The starting design is a helical minibinder of 93 residues that finds no dependable position against its target, an Immunity protein 63 domain-containing protein from Acinetobacter. All structures and binding outcomes here are computer predictions, not measurements.

The target sequence, possibly one domain of the protein: MLTFSEIQAKVDQICEKIGLEKKRVWPAVQNDGAPYVLIHENKYWYISEERGEVVFEKTTKDFEELLYWIMDDFISSYSFDFELKNRTRGQDFRRIAFSKQIELFGLINDEWKVKKENKIKKVLEIAPFVDI

The starting binder: SLDEKIKKAKKKLKQIFKIMMSELSKEEIKEKVSKVAKEQIPIFEKLIKENKKLSKKEKKKVAKYLAQLKTFVEAKDLQKLRVPVRKILISFQ

Computed backbone of the complex, before any changes:
């Protein structure tokens, strides 16, 4: 099991590698939807709460899976802001946002890139791109 | 501070785009987007009134986008509501 300091250090290393601004991994509830990490019962817990309500709660024994969840949050937030600054009229915003997410995951490693591509494929099966 | 309130409100409103990129069903996305928008619209209406950095013209534009967002949320039109959400977020950059 990694300590919280070690988790933060690994996240910082990944951010540096892919050119993202380093962001704090929260060790406690922020109550604004920001995810936080607990190390409890020999597991990693990745939780989001807002106004006392749990938005999501995920758990794993695998630190690589935890790192993926943390980086998915950071990359998604960056990719949304990137799309906002580089918007294209008449195009589904997810085209630019998903493309940037795949690019950034690819800078980390191929396994995580493929994992993200597969998740995006499932999202698009439910809600295909709509350009207007 | 007002800047902190704006930053918080923008972060919450950005959740609309995260929800729309999720694996949730169309109906679940509509419900969650509606909840966030209904919570944030009055917050932004108050924030533009208190904001000293935006001109009267800029405040009028944001108010127009907030009204558009309200309309598209009531119509559950996910594609159209993205435009006013985007415009509101840009107005407070």
């Amino acid at each position: 099991m990694l300590t919280f300091s070690e988790i933060q250090a690994k996240v910082d290393q990944i951010c540096e590698k892919i050119g993202l601004e380093k962001k704090r991994v929260w060790p406690a509830v922020q109550n604004d939807g920001a995810p936080y990490v607990l190390i409890h019962e020999n597991k990693y817990w990745y939780i989001s709460e807002e106004r006392g309500e749990v938005v999501f709660e995920k758990t794993t024994k695998d630190f690589e899976e935890l790192l993926y969840w943390i980086m998915d949050d950071f990359i998604s937030s960056y990719s949304f802001d990137f799309e906002l600054k580089n918007r294209t009229r008449g195009q589904d915003f997810r085209r630019i946002a998903f493309s940037k997410q795949i690019e950034l995951f690819g800078l980390i490693n191929d396994e995580w890139k493929v994992k993200k591509e597969n998740k995006i494929k499932k999202v698009l099966e439910i809600a295909p791109f709509v350009d207007i | 501070s007002l800047d902190e309130k704006i930053k918080k409100a923008k972060k919450k409103l950005k959740q609309i785009f995260k929800i729309m990129m999720s694996e949730l069903s169309k109906e679940e996305i509509k419900e969650k987007v509606s909840k966030v928008a209904k919570e944030q619209i009055p917050i932004f209406e108050k924030l533009i009134k208190e904001n000293k950095k935006l001109s009267k013209k800029e405040k009028k534009k944001v108010a127009k986008y907030l009204a558009q967002l309200k309309t598209f949320v009531e119509a559950k039109d996910l594609q159209k509501l993205r435009v006013p959400v985007r415009k509101i977020l840009i107005s407070f950059q």

## Round 1: Q79S+R82F

Binder residues Q79 and R82 lie in helix 4, with no reliable contacts yet. What does Q79S+R82F do?

Predicted affinity increases, and both edits are kept. The binder now settles into place, with F82 against target F93, R94 and A127, and S79 grazing target I126, A127, P128 and V130. An aromatic ring plausibly suits that patch better than a positive charge beside target R94, though either edit could be responsible.

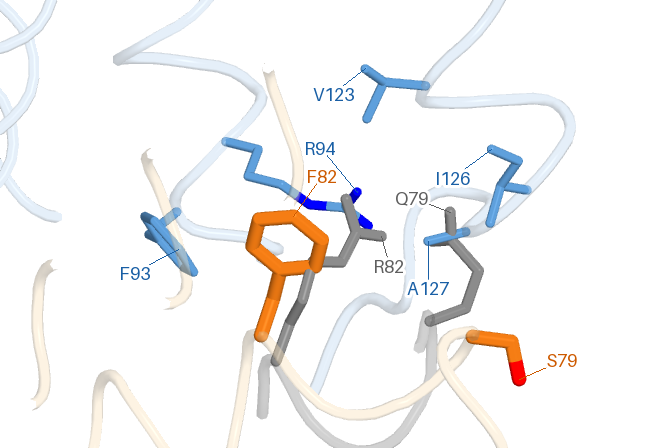
Q79S+R82F near target F93, R94 and A127, with the old binder laid onto the new pose, old side chains gray, new ones orange and target residues blue. Only one of the repeated predictions is pictured each time, with dashes for its possible hydrogen bonds; the text goes by what most predictions agree on, which may be fewer bonds.

## Round 2: M20Q

In helix 1, binder M20 only brushes target V123 and A127. How does M20Q fare?

It is predicted to be harmful and is dropped. The binder loses its defined placement, suggesting that even this light contact favors a nonpolar side chain over an amide.

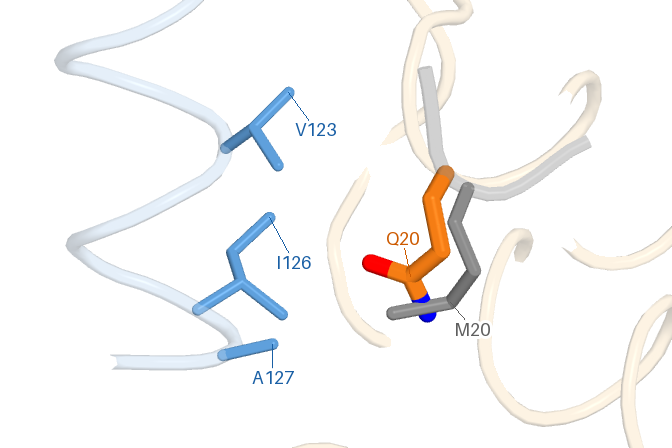
M20Q beside target V123, I126 and A127.

## Round 3: Q93Y

The binder's terminal Q93 has no lasting contact with the target. What follows from Q93Y?

The edit is predicted to be harmless, but brings no gain and is not kept. Y93 rests on target L84, while binder K14 gains a salt bridge to target D81 and binder K11 stops leaning on target D32. These changes may offset one another.

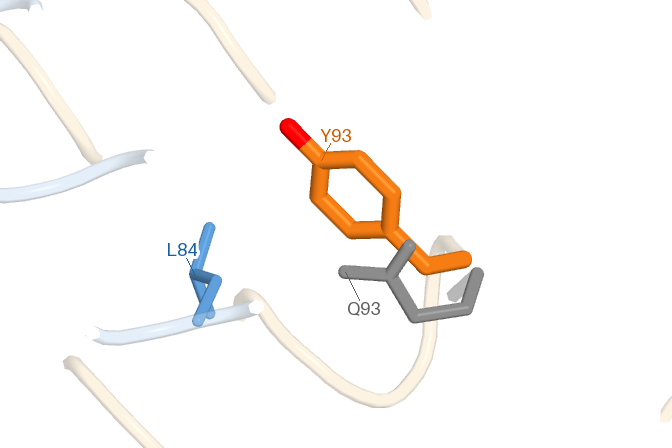
Q93Y with target L84.

## Round 4: E23D+R86E

Binder E23, in a loop, grazes target K119. Binder R86, in helix 4, forms a salt bridge with target E83, lies against target F93 and sits near the like charge of target R87. What does E23D+R86E bring?

It brings a predicted loss, and both edits are discarded. No reliable pose remains. Reversing the charge facing target E83 is a plausible cause, but this round cannot separate the edits.

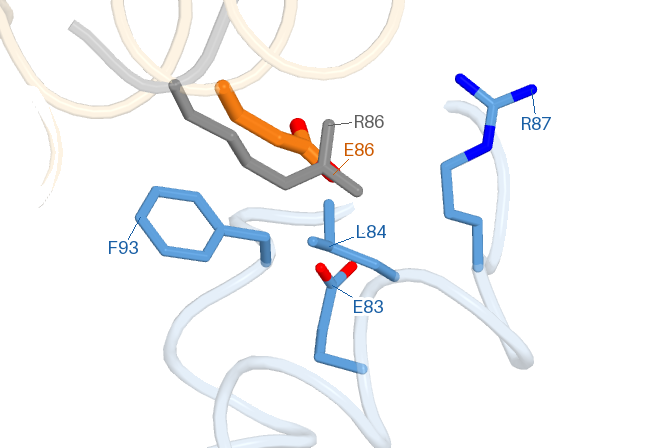
R86E among target E83, R87 and F93.

## Round 5: M21Q

Binder M21, in helix 1, nestles against target F98 and V123. What is the effect of M21Q?

Predicted affinity decreases, so methionine stays. The binder's placement becomes uncertain. Glutamine is similar in size, so its polarity is the likely mismatch with these hydrophobic partners.

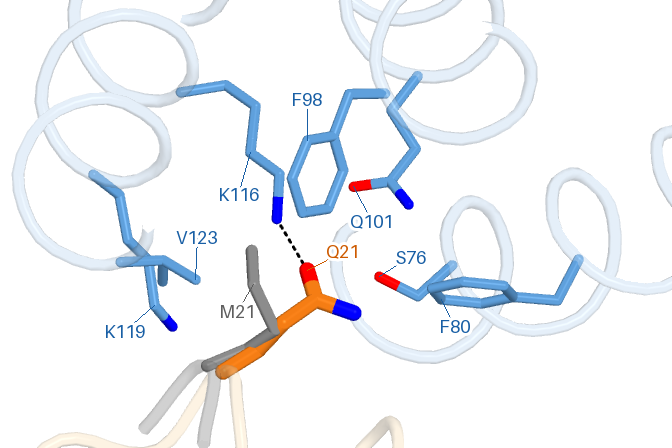
M21Q near target F80, F98, K119 and V123.

## Round 6: F17L

Also in helix 1, binder F17 leans on target F93. How does F17L compare?

It is superior by the score and joins the best design so far. L17 has no steady target contact, but binder R86 gains a hydrogen bond to the backbone of target F80, and binder K87 approaches the like charge of target R87. The smaller side chain may let neighboring parts of the binder settle better.

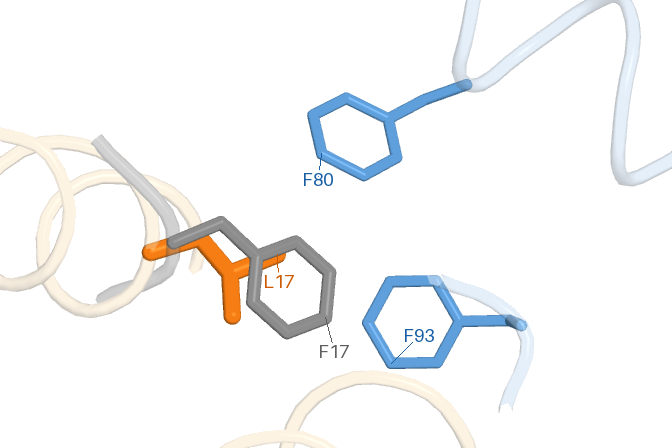
F17L beside target F80 and F93.

## Round 7: E23D+R86E

Binder E23 now rests against target K119, and binder R86 has that backbone hydrogen bond alongside its earlier contacts. What does E23D+R86E do in this setting?

It is computed to be strongly unfavorable and is dropped. D23 forms a salt bridge with target K119, and E86 forms one with target R87 while staying on target F93. However, the links to target E83 and F80 vanish, and binder I90 moves from target L84 to R87. The new charge pairs apparently cannot replace what arginine supplies.

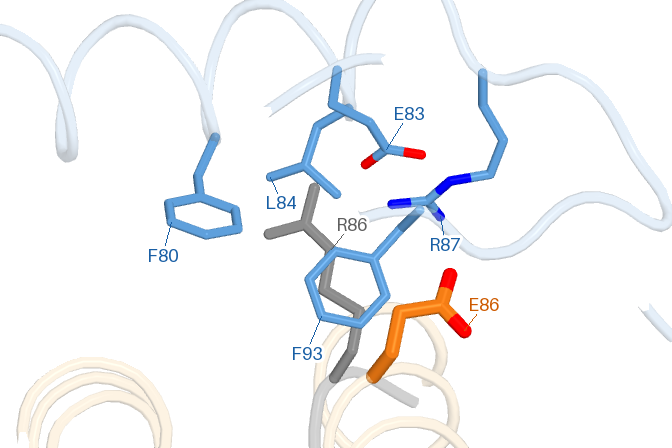
R86E with target F80, E83, L84, R87 and F93.

## Round 8: M20Q

With L17 in the binder, its M20 still only skims target V123 and A127. How does M20Q turn out here?

The predicted loss is large, and M20 remains. Once more the binder has no settled position, supporting the idea that this spot needs a nonpolar side chain.

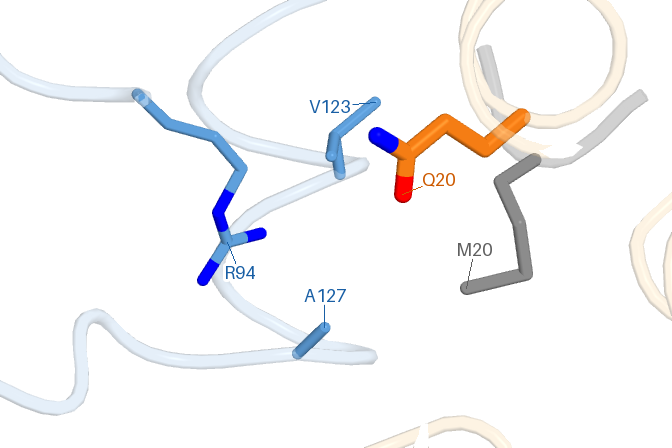
M20Q near target R94, V123 and A127.

## Round 9: S22W+E23V

Two binder loop residues meet target K119: S22 through a backbone hydrogen bond, and E23 by lying against it. What comes of S22W+E23V?

Predicted affinity decreases sharply, and neither edit is kept. The complex has no trustworthy arrangement. Tryptophan may crowd the loop, and valine removes a negative charge near the lysine; either could matter.

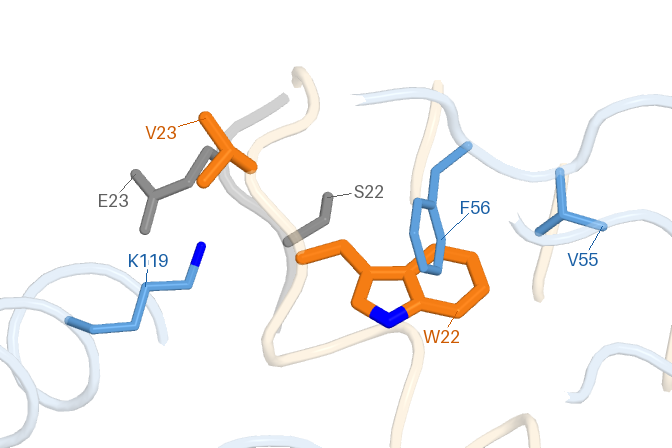
S22W+E23V with target V55, F56 and K119.

## Round 10: E23D+P84E

Binder E23 lies against target K119, while binder P84, in helix 4, has no steady target partner. What does E23D+P84E change?

It gives a large predicted gain, and both edits carry forward. D23 forms a salt bridge with target K119, and E84 grazes target I132. Binder M20, K26 and F72 gain contact with target R94, I126 and I132, respectively. Meanwhile, binder K18 loses its salt bridge to target D73, and binder L78 and F82 leave target I126 and F93.

Aspartate may position its charge better, and replacing proline may steady the helix. Neither is tested alone. Since D23 appears here too, R86E becomes the likelier cause of the losses in rounds 4 and 7.

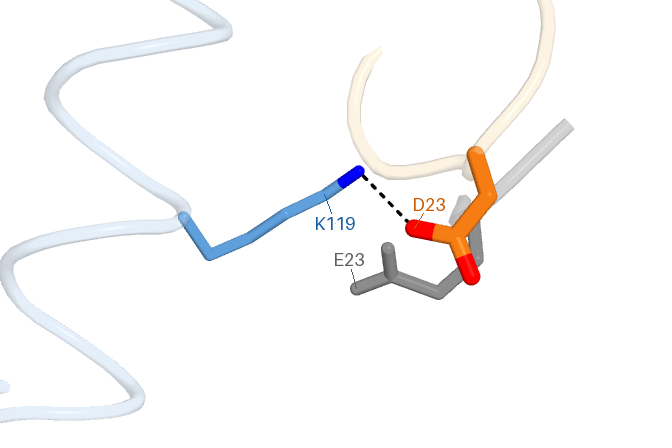
E23D beside target K119.

## Round 11: K8W+K80A

Binder K8, in helix 1, lies against target R51 despite their like charges. Binder K80, in helix 4, rests on target V130 and I132. How does K8W+K80A fare?

It is predicted to be very harmful and is discarded. W8 only brushes target D32 and R51, A80 has no steady contact, and the binder shifts. Its K12 swaps target E53 for E50, while its M20 and F72 leave target R94 and I132. Alanine probably lacks the reach of lysine's hydrocarbon stem, though W8 may share the blame.

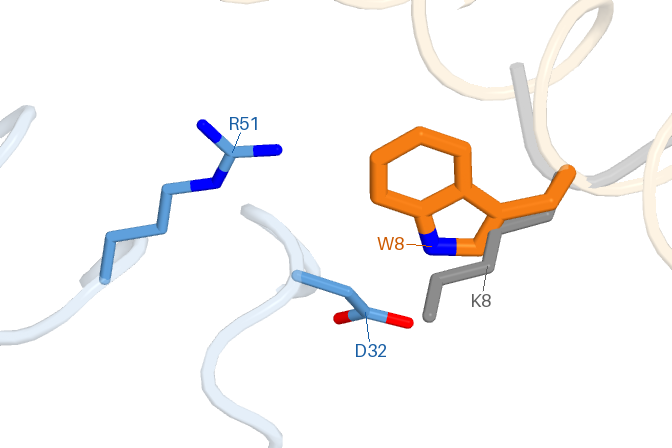
K8W near target D32 and R51, with the old binder laid onto the new pose.

## Round 12: D23Q+K80V

Binder D23 pairs with target K119, and binder K80 spans target V130 and I132. What happens with D23Q+K80V?

The result is far inferior by the score and is dropped. Q23 merely grazes target K119, V80 just reaches target V130, and binder K12 again trades target E53 for E50. Lost charge in the loop and lost length in helix 4 are both plausible causes.

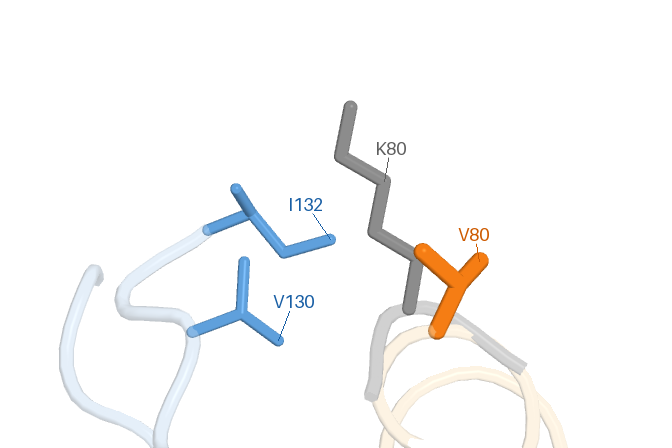
K80V with target V130 and I132.

## Round 13: K80Y+R86P

Binder K80 covers target V130 and I132, while binder R86 engages target F80, E83 and F93. What does K80Y+R86P do?

Predicted affinity decreases greatly, so neither edit stays. The pose moves, and Y80 finds no stable partner. P86 touches target R87 and F93 but makes neither of arginine's polar links. Proline may also distort helix 4, although the edits' shares are unknown.

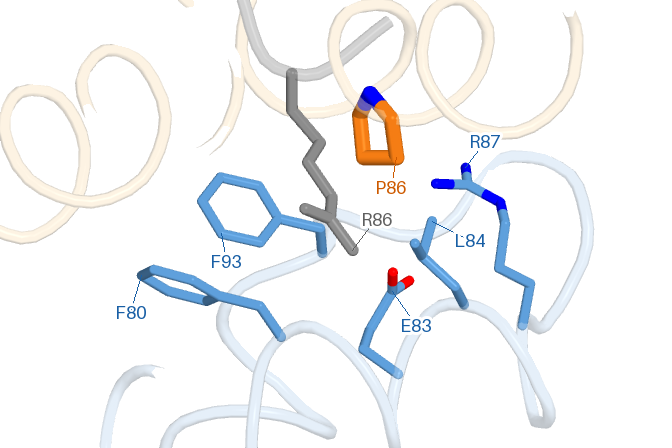
R86P among target F80, E83, R87 and F93.

## Round 14: M20Q+I29L

Binder M20 now sits against target R94, F98 and V123, and binder I29, in helix 2, skims target I126. How does M20Q+I29L compare?

It is computed to be unfavorable and is not kept. Q20 hydrogen-bonds to target R94 and still meets target F98 and V123, while L29 skims the same residue as before. Given the earlier M20Q results, the hydrogen bond probably fails to repay the cost of placing an amide against hydrophobic groups.

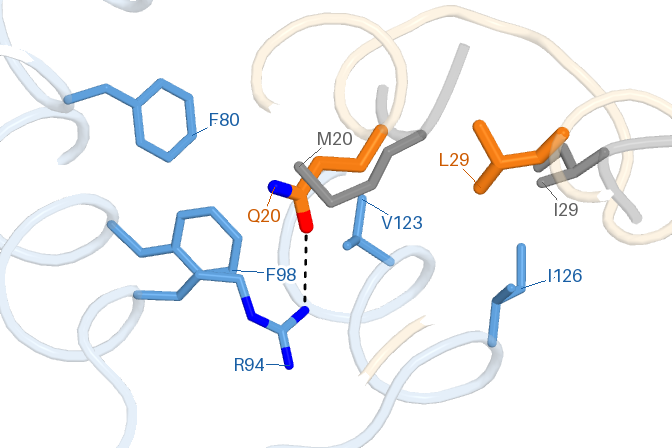
M20Q+I29L near target R94, F98, V123 and I126.

## Round 15: I90L

In helix 4, binder I90 contacts target L84 and R87. What is the effect of I90L?

It is predicted to be harmful, so isoleucine stays. L90 touches the same residues, and the contacts do not explain the difference.

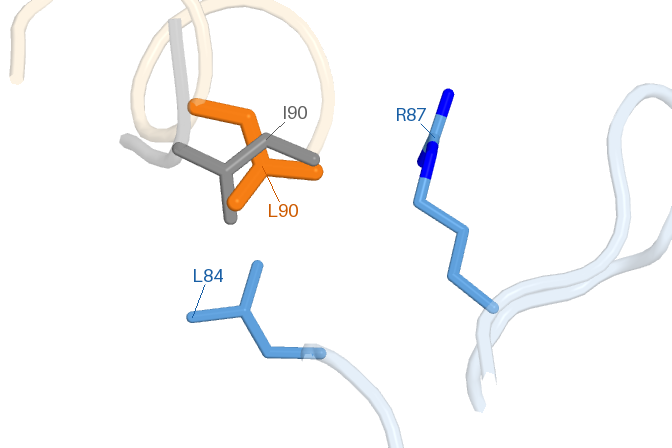
I90L beside target L84 and R87.

## Round 16: F82M+R86E

Binder F82 rests on target A127, and binder R86 holds target F80, E83 and F93. What follows from F82M+R86E?

A large predicted loss follows, and the pair is dropped. M82 meets target F93 and R94. E86 pairs with target R87, but faces the like charge of target E83 and loses the backbone hydrogen bond. Charge reversal is again the likely problem, leaving methionine's own effect unknown.

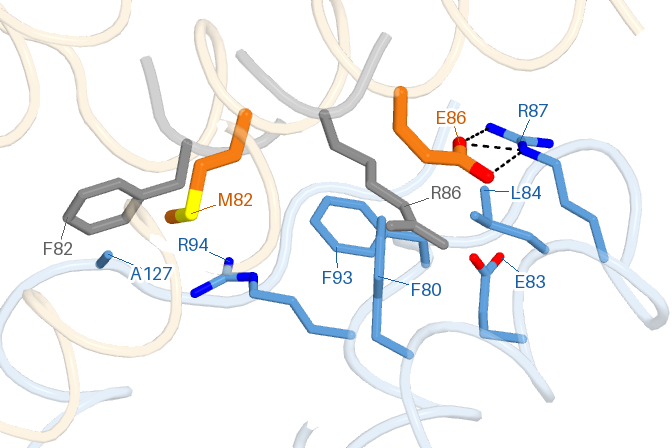
F82M+R86E with target E83, R87, F93, R94 and A127.

## Round 17: Q15V

Binder Q15, in helix 1, hydrogen-bonds to target E50. How does Q15V turn out?

Predicted affinity is about unchanged, and Q15 is retained. V15 brushes target V55, and binder K11 comes to rest on target D32. The hydrogen bond seems dispensable, or the new contacts compensate.

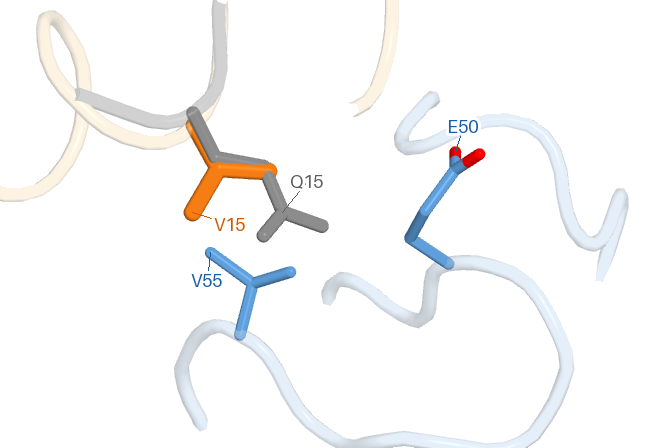
Q15V near target E50 and V55.

## Round 18: K18A+S79Q

Binder K18, in helix 1, hydrogen-bonds to the backbone of target G33. Binder S79 does likewise with target P128 while touching target A127 and V130. What does K18A+S79Q bring?

It is computed to be highly unfavorable and is discarded. Both hydrogen bonds disappear and the binder shifts. A18 has no lasting contact, while Q79 lies on target A127, P128 and V130. Serine may fit this loop better than glutamine, but losing the lysine could also account for the result.

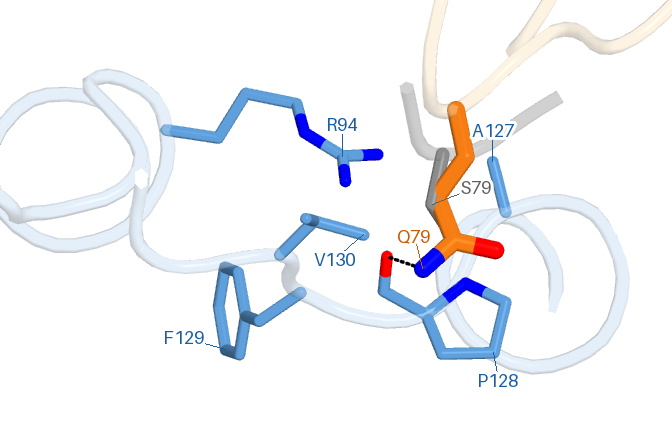
S79Q with target A127, P128, F129 and V130.

## What the predictions favor

The overall best design comes from round 10. It carries F17L+E23D+Q79S+R82F+P84E, has a confidently modelled interface, and is far superior to the start by the score.

Its sequence: SLDEKIKKAKKKLKQILKIMMSDLSKEEIKEKVSKVAKEQIPIFEKLIKENKKLSKKEKKKVAKYLAQLKTFVEAKDLSKLFVEVRKILISFQ

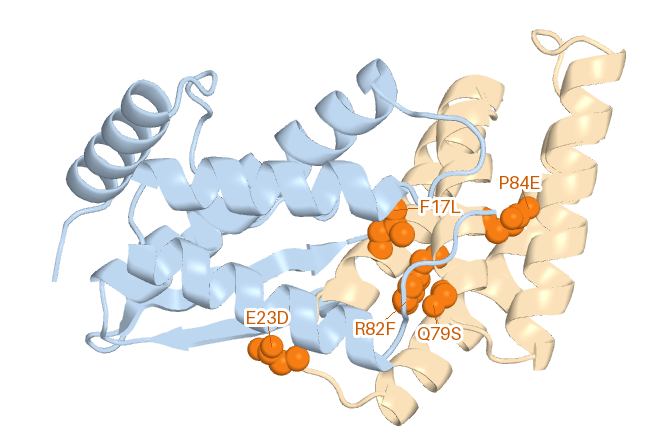
The final complex, with the target pale blue, the binder pale orange and side chains that differ from the start as orange spheres.

In binder helix 1, the predictions favor nonpolar methionines at 20 and 21 against target F98 and V123, and leucine over phenylalanine at 17. These preferences rest on single edits, as does isoleucine over leucine at binder position 90. Binder positions 15 and 93 tolerate the replacements tried.

Evidence from paired edits is less direct. In the binder's loop, it favors small S22 and acidic D23 beside target K119. Along binder helix 4, it favors a small hydrogen-bonding residue at 79, a long lysine at 80, phenylalanine at 82, and glutamate over proline at 84. Arginine at binder position 86 appears especially valuable, joining target E83, the F80 backbone and F93.

The predictions argue against amides on the hydrophobic patch, an acid or proline at binder position 86, and shortening binder K80. They also caution against judging an edit by one contact: a new salt bridge can accompany a predicted loss, and giving up an aromatic contact can accompany a predicted gain.